# Swapping side chains on a nanobody against Anaerococcus FeoA

The nanobody covers a surface of the Anaerococcus FeoA family protein where an exposed strand runs beside a largely hydrophobic patch between two helices. All structures and outcomes here are computed predictions of that interface, not measurements.

Target: MPVTLLNEGEKAEIVAIKGTDSIRKHLNNLGFAKGRIISLQKFDGVNYIFVIDDNRFALSKDLAKRIMVKEC

Starting nanobody: QVQLVETGGGLVQPGGSLRLSCAASGFTVSSYNVGWARQVPGKGLEWVSRIYSDGNIYYQDSVKGRFTISRDNAKSTVYLQMNSLKPEDTAVYYCAKEDTGDGYEILLWGQGTQVTVSS

The two are predicted to dock like this:
């Protein structure tokens, strides 16, 4: 499922990144990679604030919906 | 993997000084805009200082003359020297990177380090 379906405070495991090779490689380099645990810290109606390990990321909805996750 | 780790925060009296360190890994620091943002309650993150990839430096007006940003590319570290600290500088300070791809931007930051300026 797209990570945008998480509620605030929920976490999930990344299973895939959708998009061009350039987008997937870029997100992978930032830590959005298969097997990583991602949590939704906040959605403010415009941006998603994610946490992976000790890093925080602000993504638009268009980018965030490319991150596919499963319950963990 | 890209990572940013902030250290150097603490409790200090008005007029005091602190030096923050940002250990960066997984990317070439000089190739991106990297700097320090702080969390202001009710207003979100605001840039305090930033070193651009071209070497130019930005300071927020409220910190000019008191704060100095620097970068050690060999150690992959960005520093913020904070002098003449005021109570209004109290915040969580984050090391932040602007990450730009083909047609998109991502703001990345660490866990932050607390700076408290109080008598």
């Amino acid at each position: 499922m797209p990570v945008t379906l998480l509620n605030e405070g929920e976490k999930a495991e990344i299973v895939a990144i959708k998009g061009t090779d350039s987008i997937r490689k870029h997100l992978n380099n930032l830590g959005f990679a298969k097997g990583r645990i991602i949590s939704l810290q906040k959605f403010d109606g415009v941006n998603y604030i994610f946490v992976i390990d000790d890093n925080r990321f602000a993504l638009s909805k268009d980018l965030a919906k490319r991150i596919m996750v499963k319950e963990c | 993997q890209v990572q940013l780790v902030e250290t150097g925060g603490g409790l200090v009296q008005p007029g005091g000084s602190l030096r923050l360190s940002c250990a960066a890994s997984g990317f070439t620091v000089s190739s991106y805009n990297v700097g320090w943002a702080r969390q202001v309650p009710g207003k979100g993150l605001e840039w305090v200082s930033r070193i651009y990839s071209d070497g130019n430096i930005y300071y927020q007006d409220s910190v000019k003359g008191r704060f100095t940003i620097s970068r050690d590319n060999a150690k992959s570290t960005v520093y913020l020297q904070m002098n003449s600290l005021k109570p209004e500088d109290t915040a969580v300070y984050y090391c932040a990177k602007e990450d730009t791809g083909d047609g998109y931007e991502i703001l990345l930051w660490g866990q932050g380090t607390q700076v408290t300026v109080s008598s």

Numbering is sequential along each chain, not by an antibody scheme. Binder L107, in the CDR3 loop, and framework residues W109 to Q111 form backbone hydrogen bonds with target A58, R56 and D54. Earlier CDR3 residues lie against the helices, and the binder's N-terminus reaches target N29, L30, R36 and N55.

Each design is made from the template, meaning the best design so far.

## Y104V + L108W

If we make Y104V + L108W, do we lose affinity?

Prediction: Yes, affinity falls. In the template, binder Y104 rests on target I23 and L63, and binder L108 on target N55 and F57. Shrinking one while enlarging the other leaves no reliable binding pose, and either swap could be responsible.

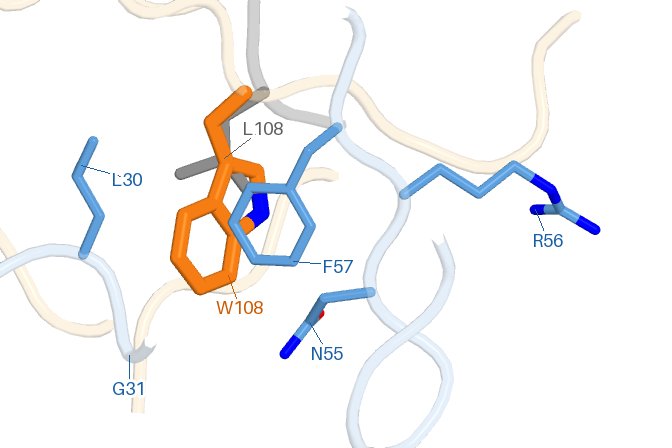
L108W near target L30, G31, N55, R56 and F57, with the old side chain gray, the new one orange and target residues blue. The close-ups each come from a single predicted structure, whose polar contacts are dashed; the text counts only contacts that most of the models share.

## T100D + L108Y

Does T100D + L108Y confer improved recognition of the target?

Prediction: No, recognition worsens. Binder T100, which only grazes target H26, takes on a charge, while a ring replaces the leucine against target N55 and F57. The new contacts are too uncertain to interpret.

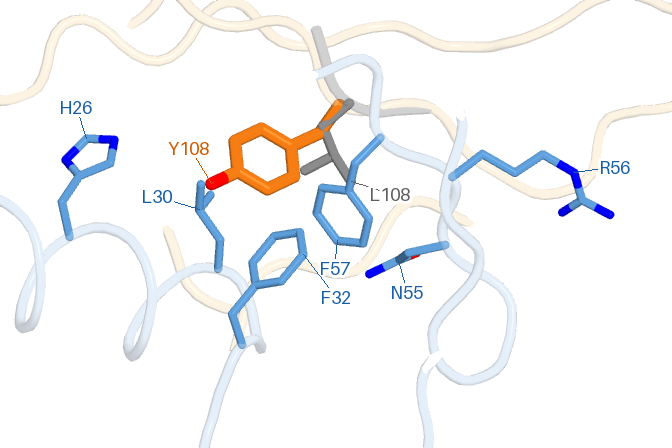
L108Y overlaid on the template's pose, near target H26, L30, N55 and F57.

## D99E + L108P

Does D99E + L108P compromise recognition of the target?

Prediction: Yes, recognition is compromised. Binder D99 hydrogen-bonds to target H26, and glutamate may overreach. Proline could distort the binder backbone that pairs with the target strand. Without a dependable pose, both remain inferences.

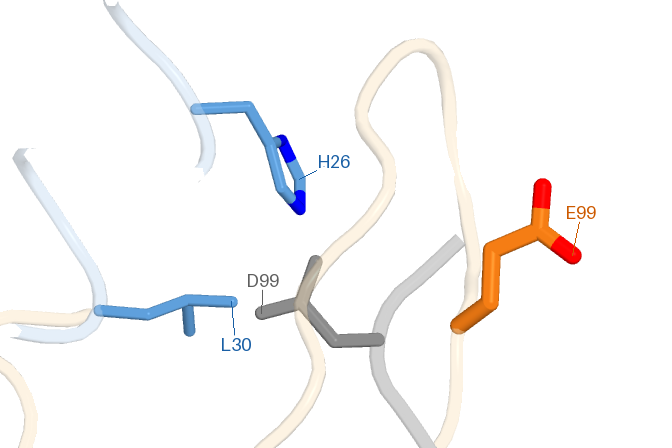
D99E overlaid on the template's pose, beside target H26 and L30.

## T100D + I106Y

In terms of binding, is T100D + I106Y an improvement or a regression over the template?

Prediction: A regression. Binder I106 nestles among target L30, F57, L59 and L63, where tyrosine may be too large and polar. The variant cannot be placed reliably, and T100D may share the blame.

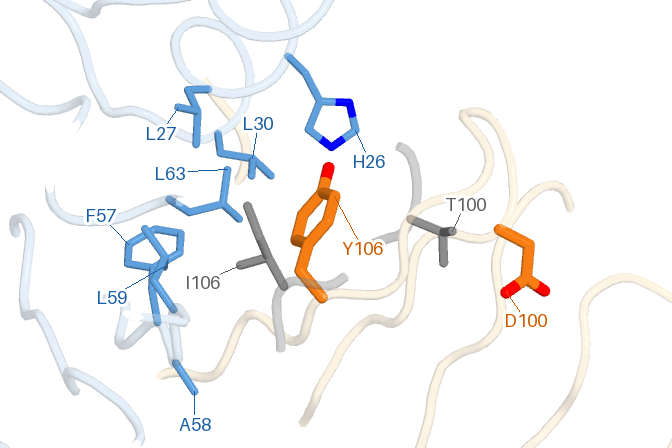
I106Y and T100D overlaid on the template's pose, near target H26, L30, F57, L59 and L63.

## L107Y + L108Q

If we make L107Y + L108Q, do we lose affinity?

Prediction: Yes, affinity falls. Binder L107 pairs through its backbone with target A58, and its neighbour covers target F57. Polar glutamine may suit that ring poorly, but no trustworthy pose emerges and the swaps are not separated.

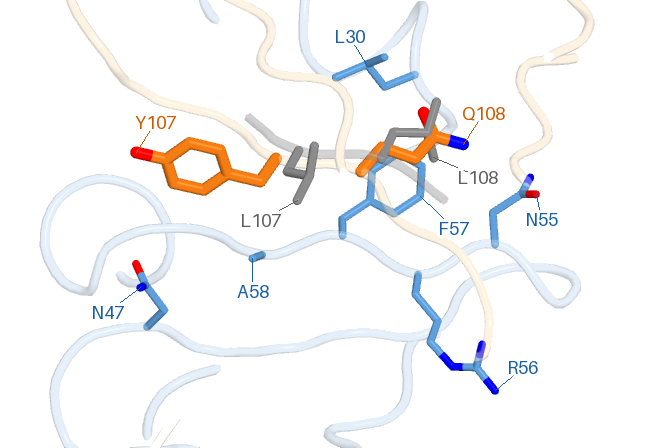
L107Y and L108Q near target N55, R56, F57 and A58.

## L107F

Does L107F confer improved recognition of the target?

Prediction: No, recognition worsens. Phenylalanine could in principle keep the backbone bond to target A58, yet the pose becomes uncertain. The contacts do not explain why.

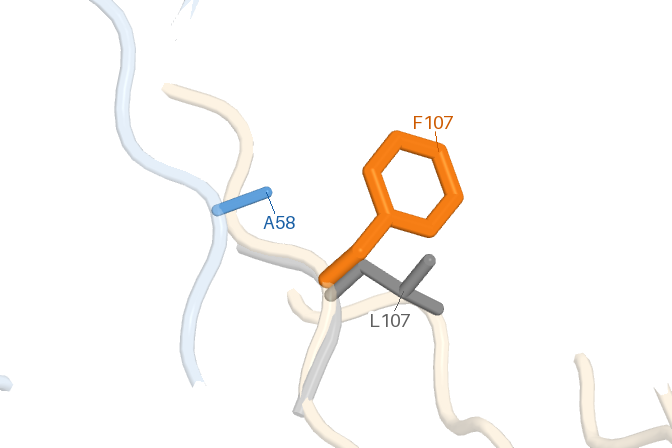
L107F beside target A58.

## Y104F + I106V

Does Y104F + I106V compromise recognition of the target?

Prediction: Yes, recognition is compromised. The binder gives up a hydroxyl at 104 and a carbon at 106, both near target L63, and no longer docks convincingly. Valine may underfill the hydrophobic patch, though this design does not isolate it.

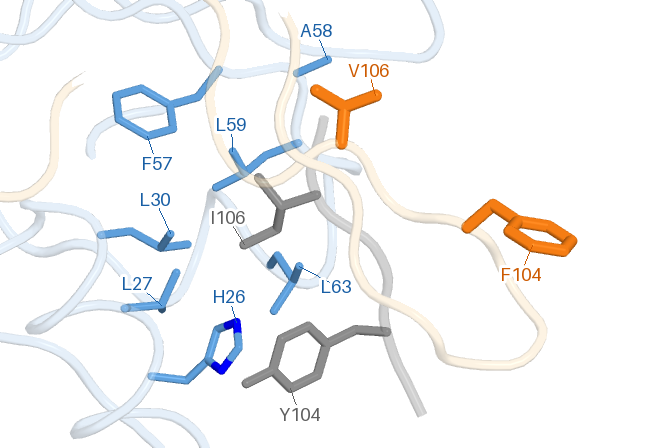
Y104F and I106V overlaid on the template's pose, near target L30, F57, L59 and L63.

## T100L

In terms of binding, is T100L an improvement or a regression over the template?

Prediction: A regression. Binder T100 hardly reaches target H26, so its contacts cannot explain why leucine leaves the pose unresolved. An effect on loop shape is possible.

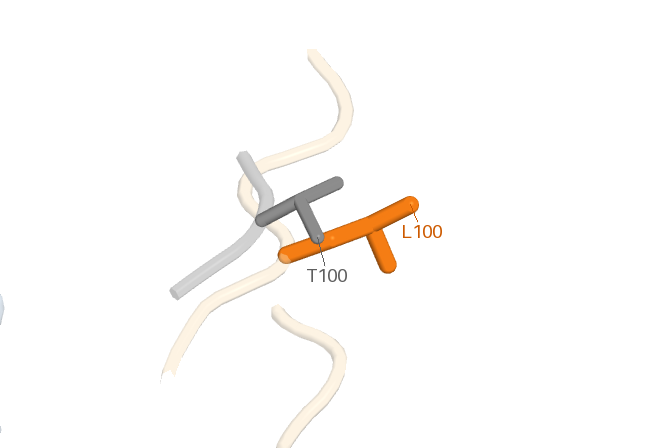
T100L, with no target residue close enough to draw.

## T100H + G101L

If we make T100H + G101L, do we lose affinity?

Prediction: No, we gain it. Binder H100 only brushes target H26, as threonine does, but binder L101 lies against target I23 and H26, where glycine offers almost nothing. That packing plausibly helps, although the swaps come together.

Elsewhere, binder Y104 trades target I23 for D62, binder D102 loses its bond to target S22, and binder I106 leaves target F57. This design becomes the template.

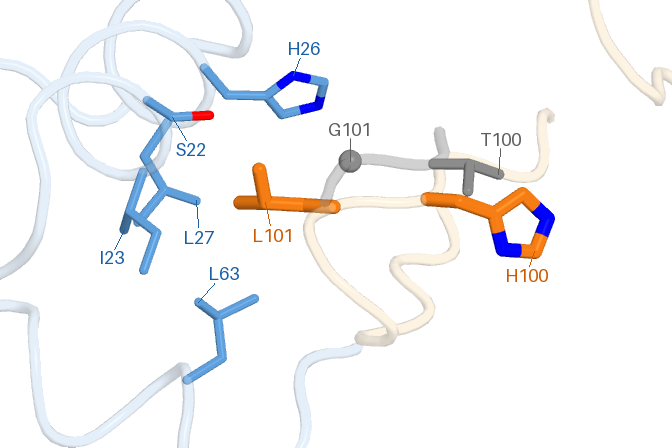
T100H and G101L near target S22, I23, H26, L27 and L63.

## Y104F

Does Y104F confer improved recognition of the target?

Prediction: No; recognition is essentially unaffected. Binder Y104 now touches target D62 and L63 and hydrogen-bonds to target R66. Phenylalanine loses the bond but contacts all three, suggesting that the ring matters more than the hydroxyl. The template keeps tyrosine.

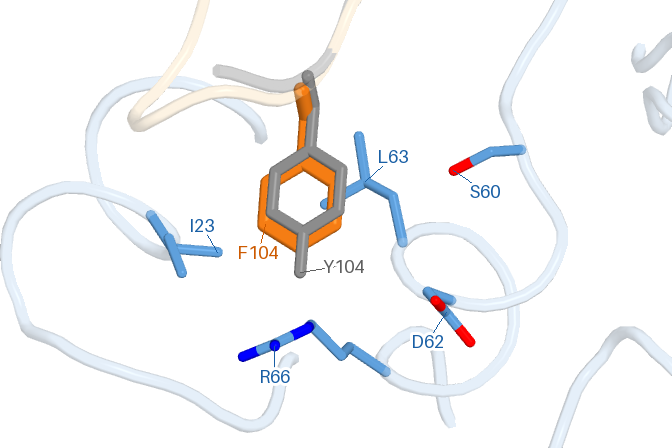
Y104F near target D62, L63 and R66.

## L108Y

Does L108Y compromise recognition of the target?

Prediction: Yes, severely. Leucine's fit against target N55 and F57 gives way to an unreliable pose. With the neighbouring binder backbone fastened to the target strand, there may be little room for a ring.

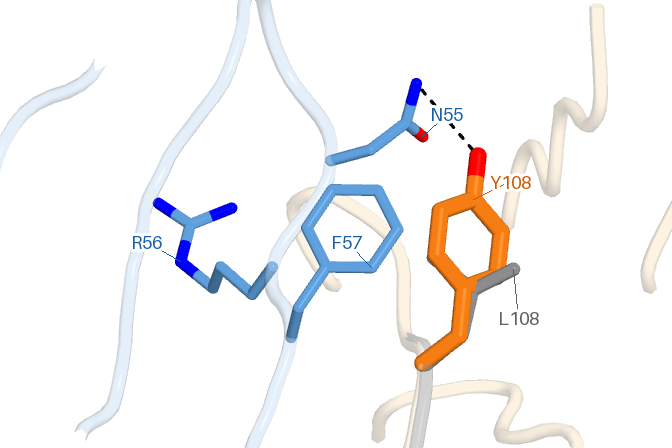
L108Y beside target N55, R56 and F57.

## D102E

In terms of binding, is D102E an improvement or a regression over the template?

Prediction: An improvement. Binder D102 merely skims target T20, S22 and I23, whereas glutamate hydrogen-bonds to the first two and leans on the third. The charge is unchanged, so extra reach is the likely benefit. E102 joins the template.

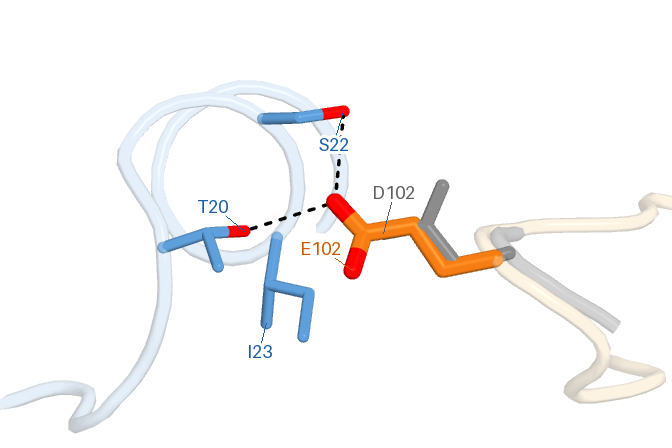
D102E beside target T20, S22 and I23.

## Y104I + L108Y

If we make Y104I + L108Y, do we lose affinity?

Prediction: Yes, affinity falls sharply. The binder loses the tyrosine that meets target D62, L63 and R66, and its placement becomes doubtful. L108Y is already very costly alone, so the share due to Y104I is unknown.

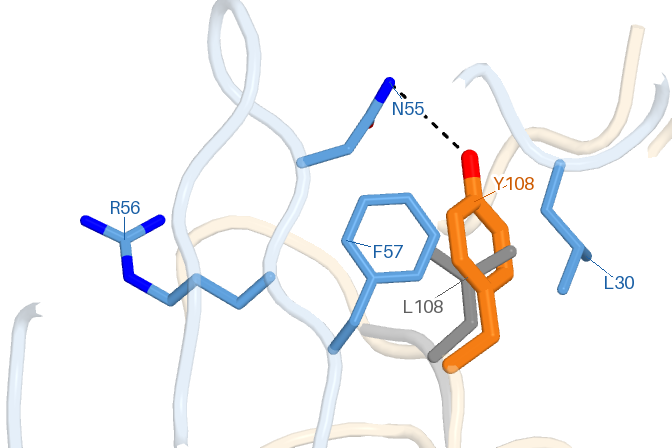
L108Y near target L30, N55, R56 and F57.

## L107D + L108F

Does L107D + L108F confer improved recognition of the target?

Prediction: No, recognition worsens greatly. No credible pose is found. Aspartate generally disfavors strands and might weaken pairing with target A58, while phenylalanine might crowd target N55 and F57.

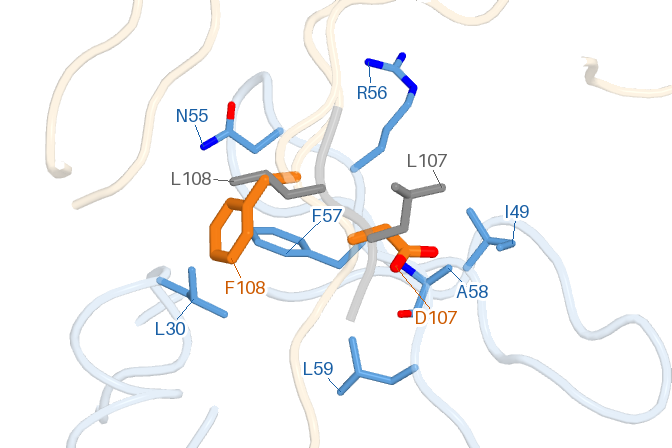
L107D and L108F overlaid on the template's pose, near target N55, R56, F57 and A58.

## Y104F alongside E102

Does Y104F compromise recognition now that the template carries E102?

Prediction: No, recognition is about the same. The ring again contacts target D62, L63 and R66 without the hydrogen bond, so the hydroxyl still looks dispensable. The template is unchanged.

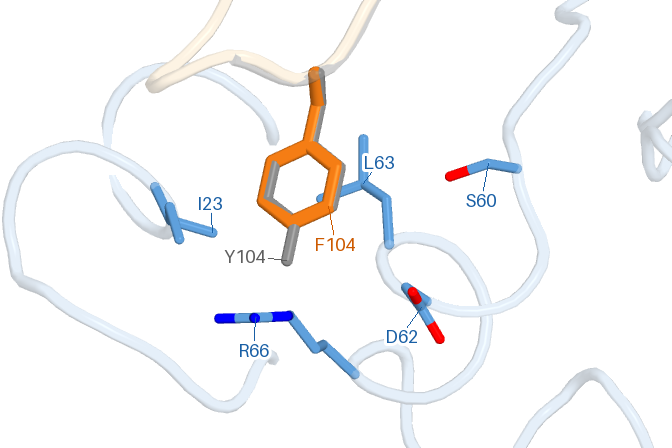
Y104F near target I23, S60, D62, L63 and R66.

## E102G

In terms of binding, is E102G an improvement or a regression over the template?

Prediction: A regression. Glycine gives up the bonds to target T20 and S22 and the contact with target I23, supporting a role for the glutamate side chain. Farther away, binder Q111 shifts to a backbone-to-backbone bond with target D54.

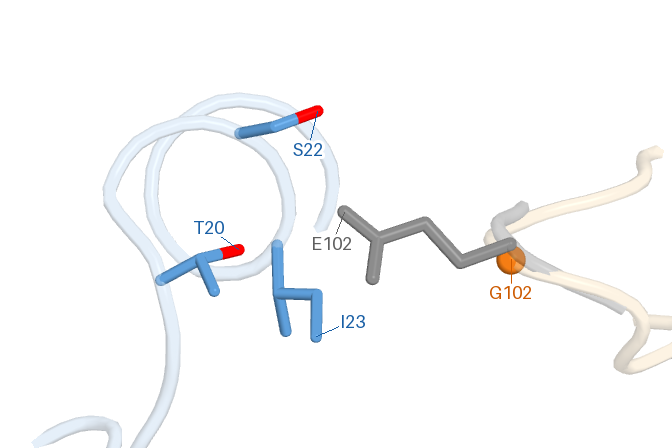
E102G beside target T20, S22 and I23.

## D99H + E105M

If we make D99H + E105M, do we lose affinity?

Prediction: Yes, affinity falls. Binder H99 touches target L30 but lacks aspartate's hydrogen bond to target H26. Binder position 105 scarcely meets target A58 either way, and binder V2 loses its backbone bond to target N29. The missing H26 bond is a plausible cause, but neither swap is tested alone.

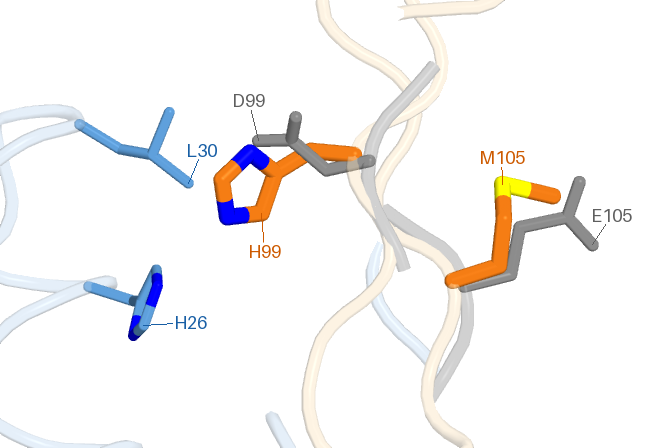
D99H and E105M with target H26 and L30.

## L101V

Does L101V confer improved recognition of the target?

Prediction: Yes, recognition improves greatly. Valine keeps leucine's contacts with target I23 and H26 but no longer reaches target L27. Binder E102 gains packing against target T20 and S22, and binder Y104 against target R66.

The smaller side chain may let the loop settle more snugly, outweighing the hydrogen bonds lost from binder E102 to target S22 and from binder V2 to target N29. V101 enters the template.

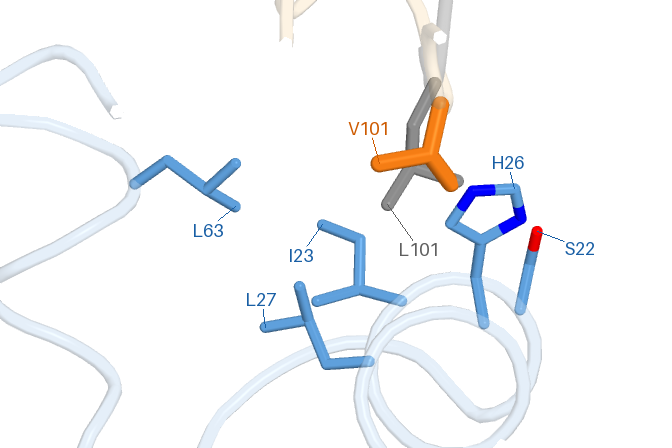
L101V near target S22, I23, H26, L27 and L63.

## V101G

Does V101G compromise recognition of the target?

Prediction: Yes, severely. Glycine has no lasting contact with target I23 or H26, and binder E102 loses its packing against target T20, S22 and I23. Gains elsewhere, including the restored bond from binder V2 to target N29, do not compensate. Valine appears both to grip the helix and to position its neighbour.

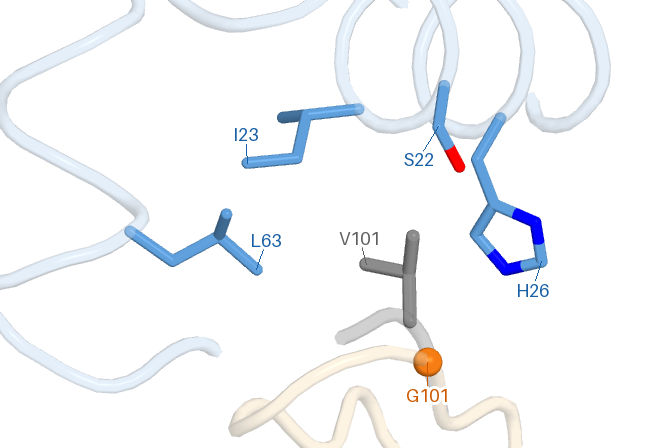
V101G near target S22, I23, H26 and L63.

## What does this target want from a binder?

The best design carries T100H + G101V + D102E and is predicted to bind far better than the start, with a confidently modelled interface.

Final nanobody: QVQLVETGGGLVQPGGSLRLSCAASGFTVSSYNVGWARQVPGKGLEWVSRIYSDGNIYYQDSVKGRFTISRDNAKSTVYLQMNSLKPEDTAVYYCAKEDHVEGYEILLWGQGTQVTVSS

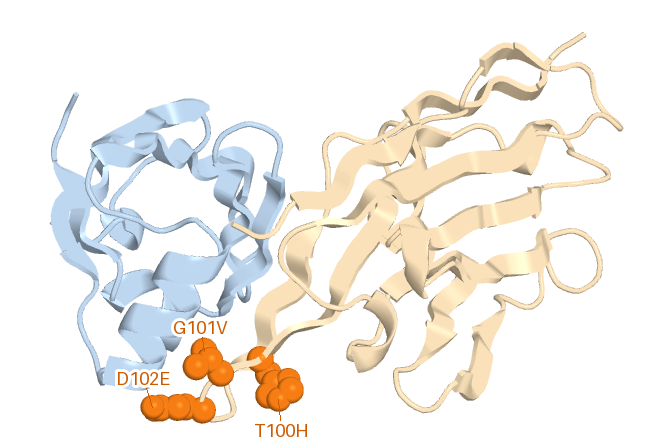
The final complex, with the target pale blue, the binder pale orange and side chains that differ from the start as orange spheres.

Along the target strand, the predictions favor backbone pairing through binder L107, W109 and G110, with W109 also covering target I49 and F57. They favor keeping leucine at 107 and 108: an aromatic swap alone hurts at either position, and every paired swap involving them also loses.

Against the helices, they favor a compact hydrophobic side chain at binder 101, with valine ahead of leucine and glycine, and glutamate at 102 to reach target T20. Tyrosine and phenylalanine serve about equally at binder 104. Keeping binder D99 for target H26 and binder I106 for the hydrophobic patch looks prudent, though both are changed only in pairs, and the contribution of binder H100 is unresolved.

The predictions argue against glycine at binder 101 or 102, and against adding bulk where the binder meets the target strand.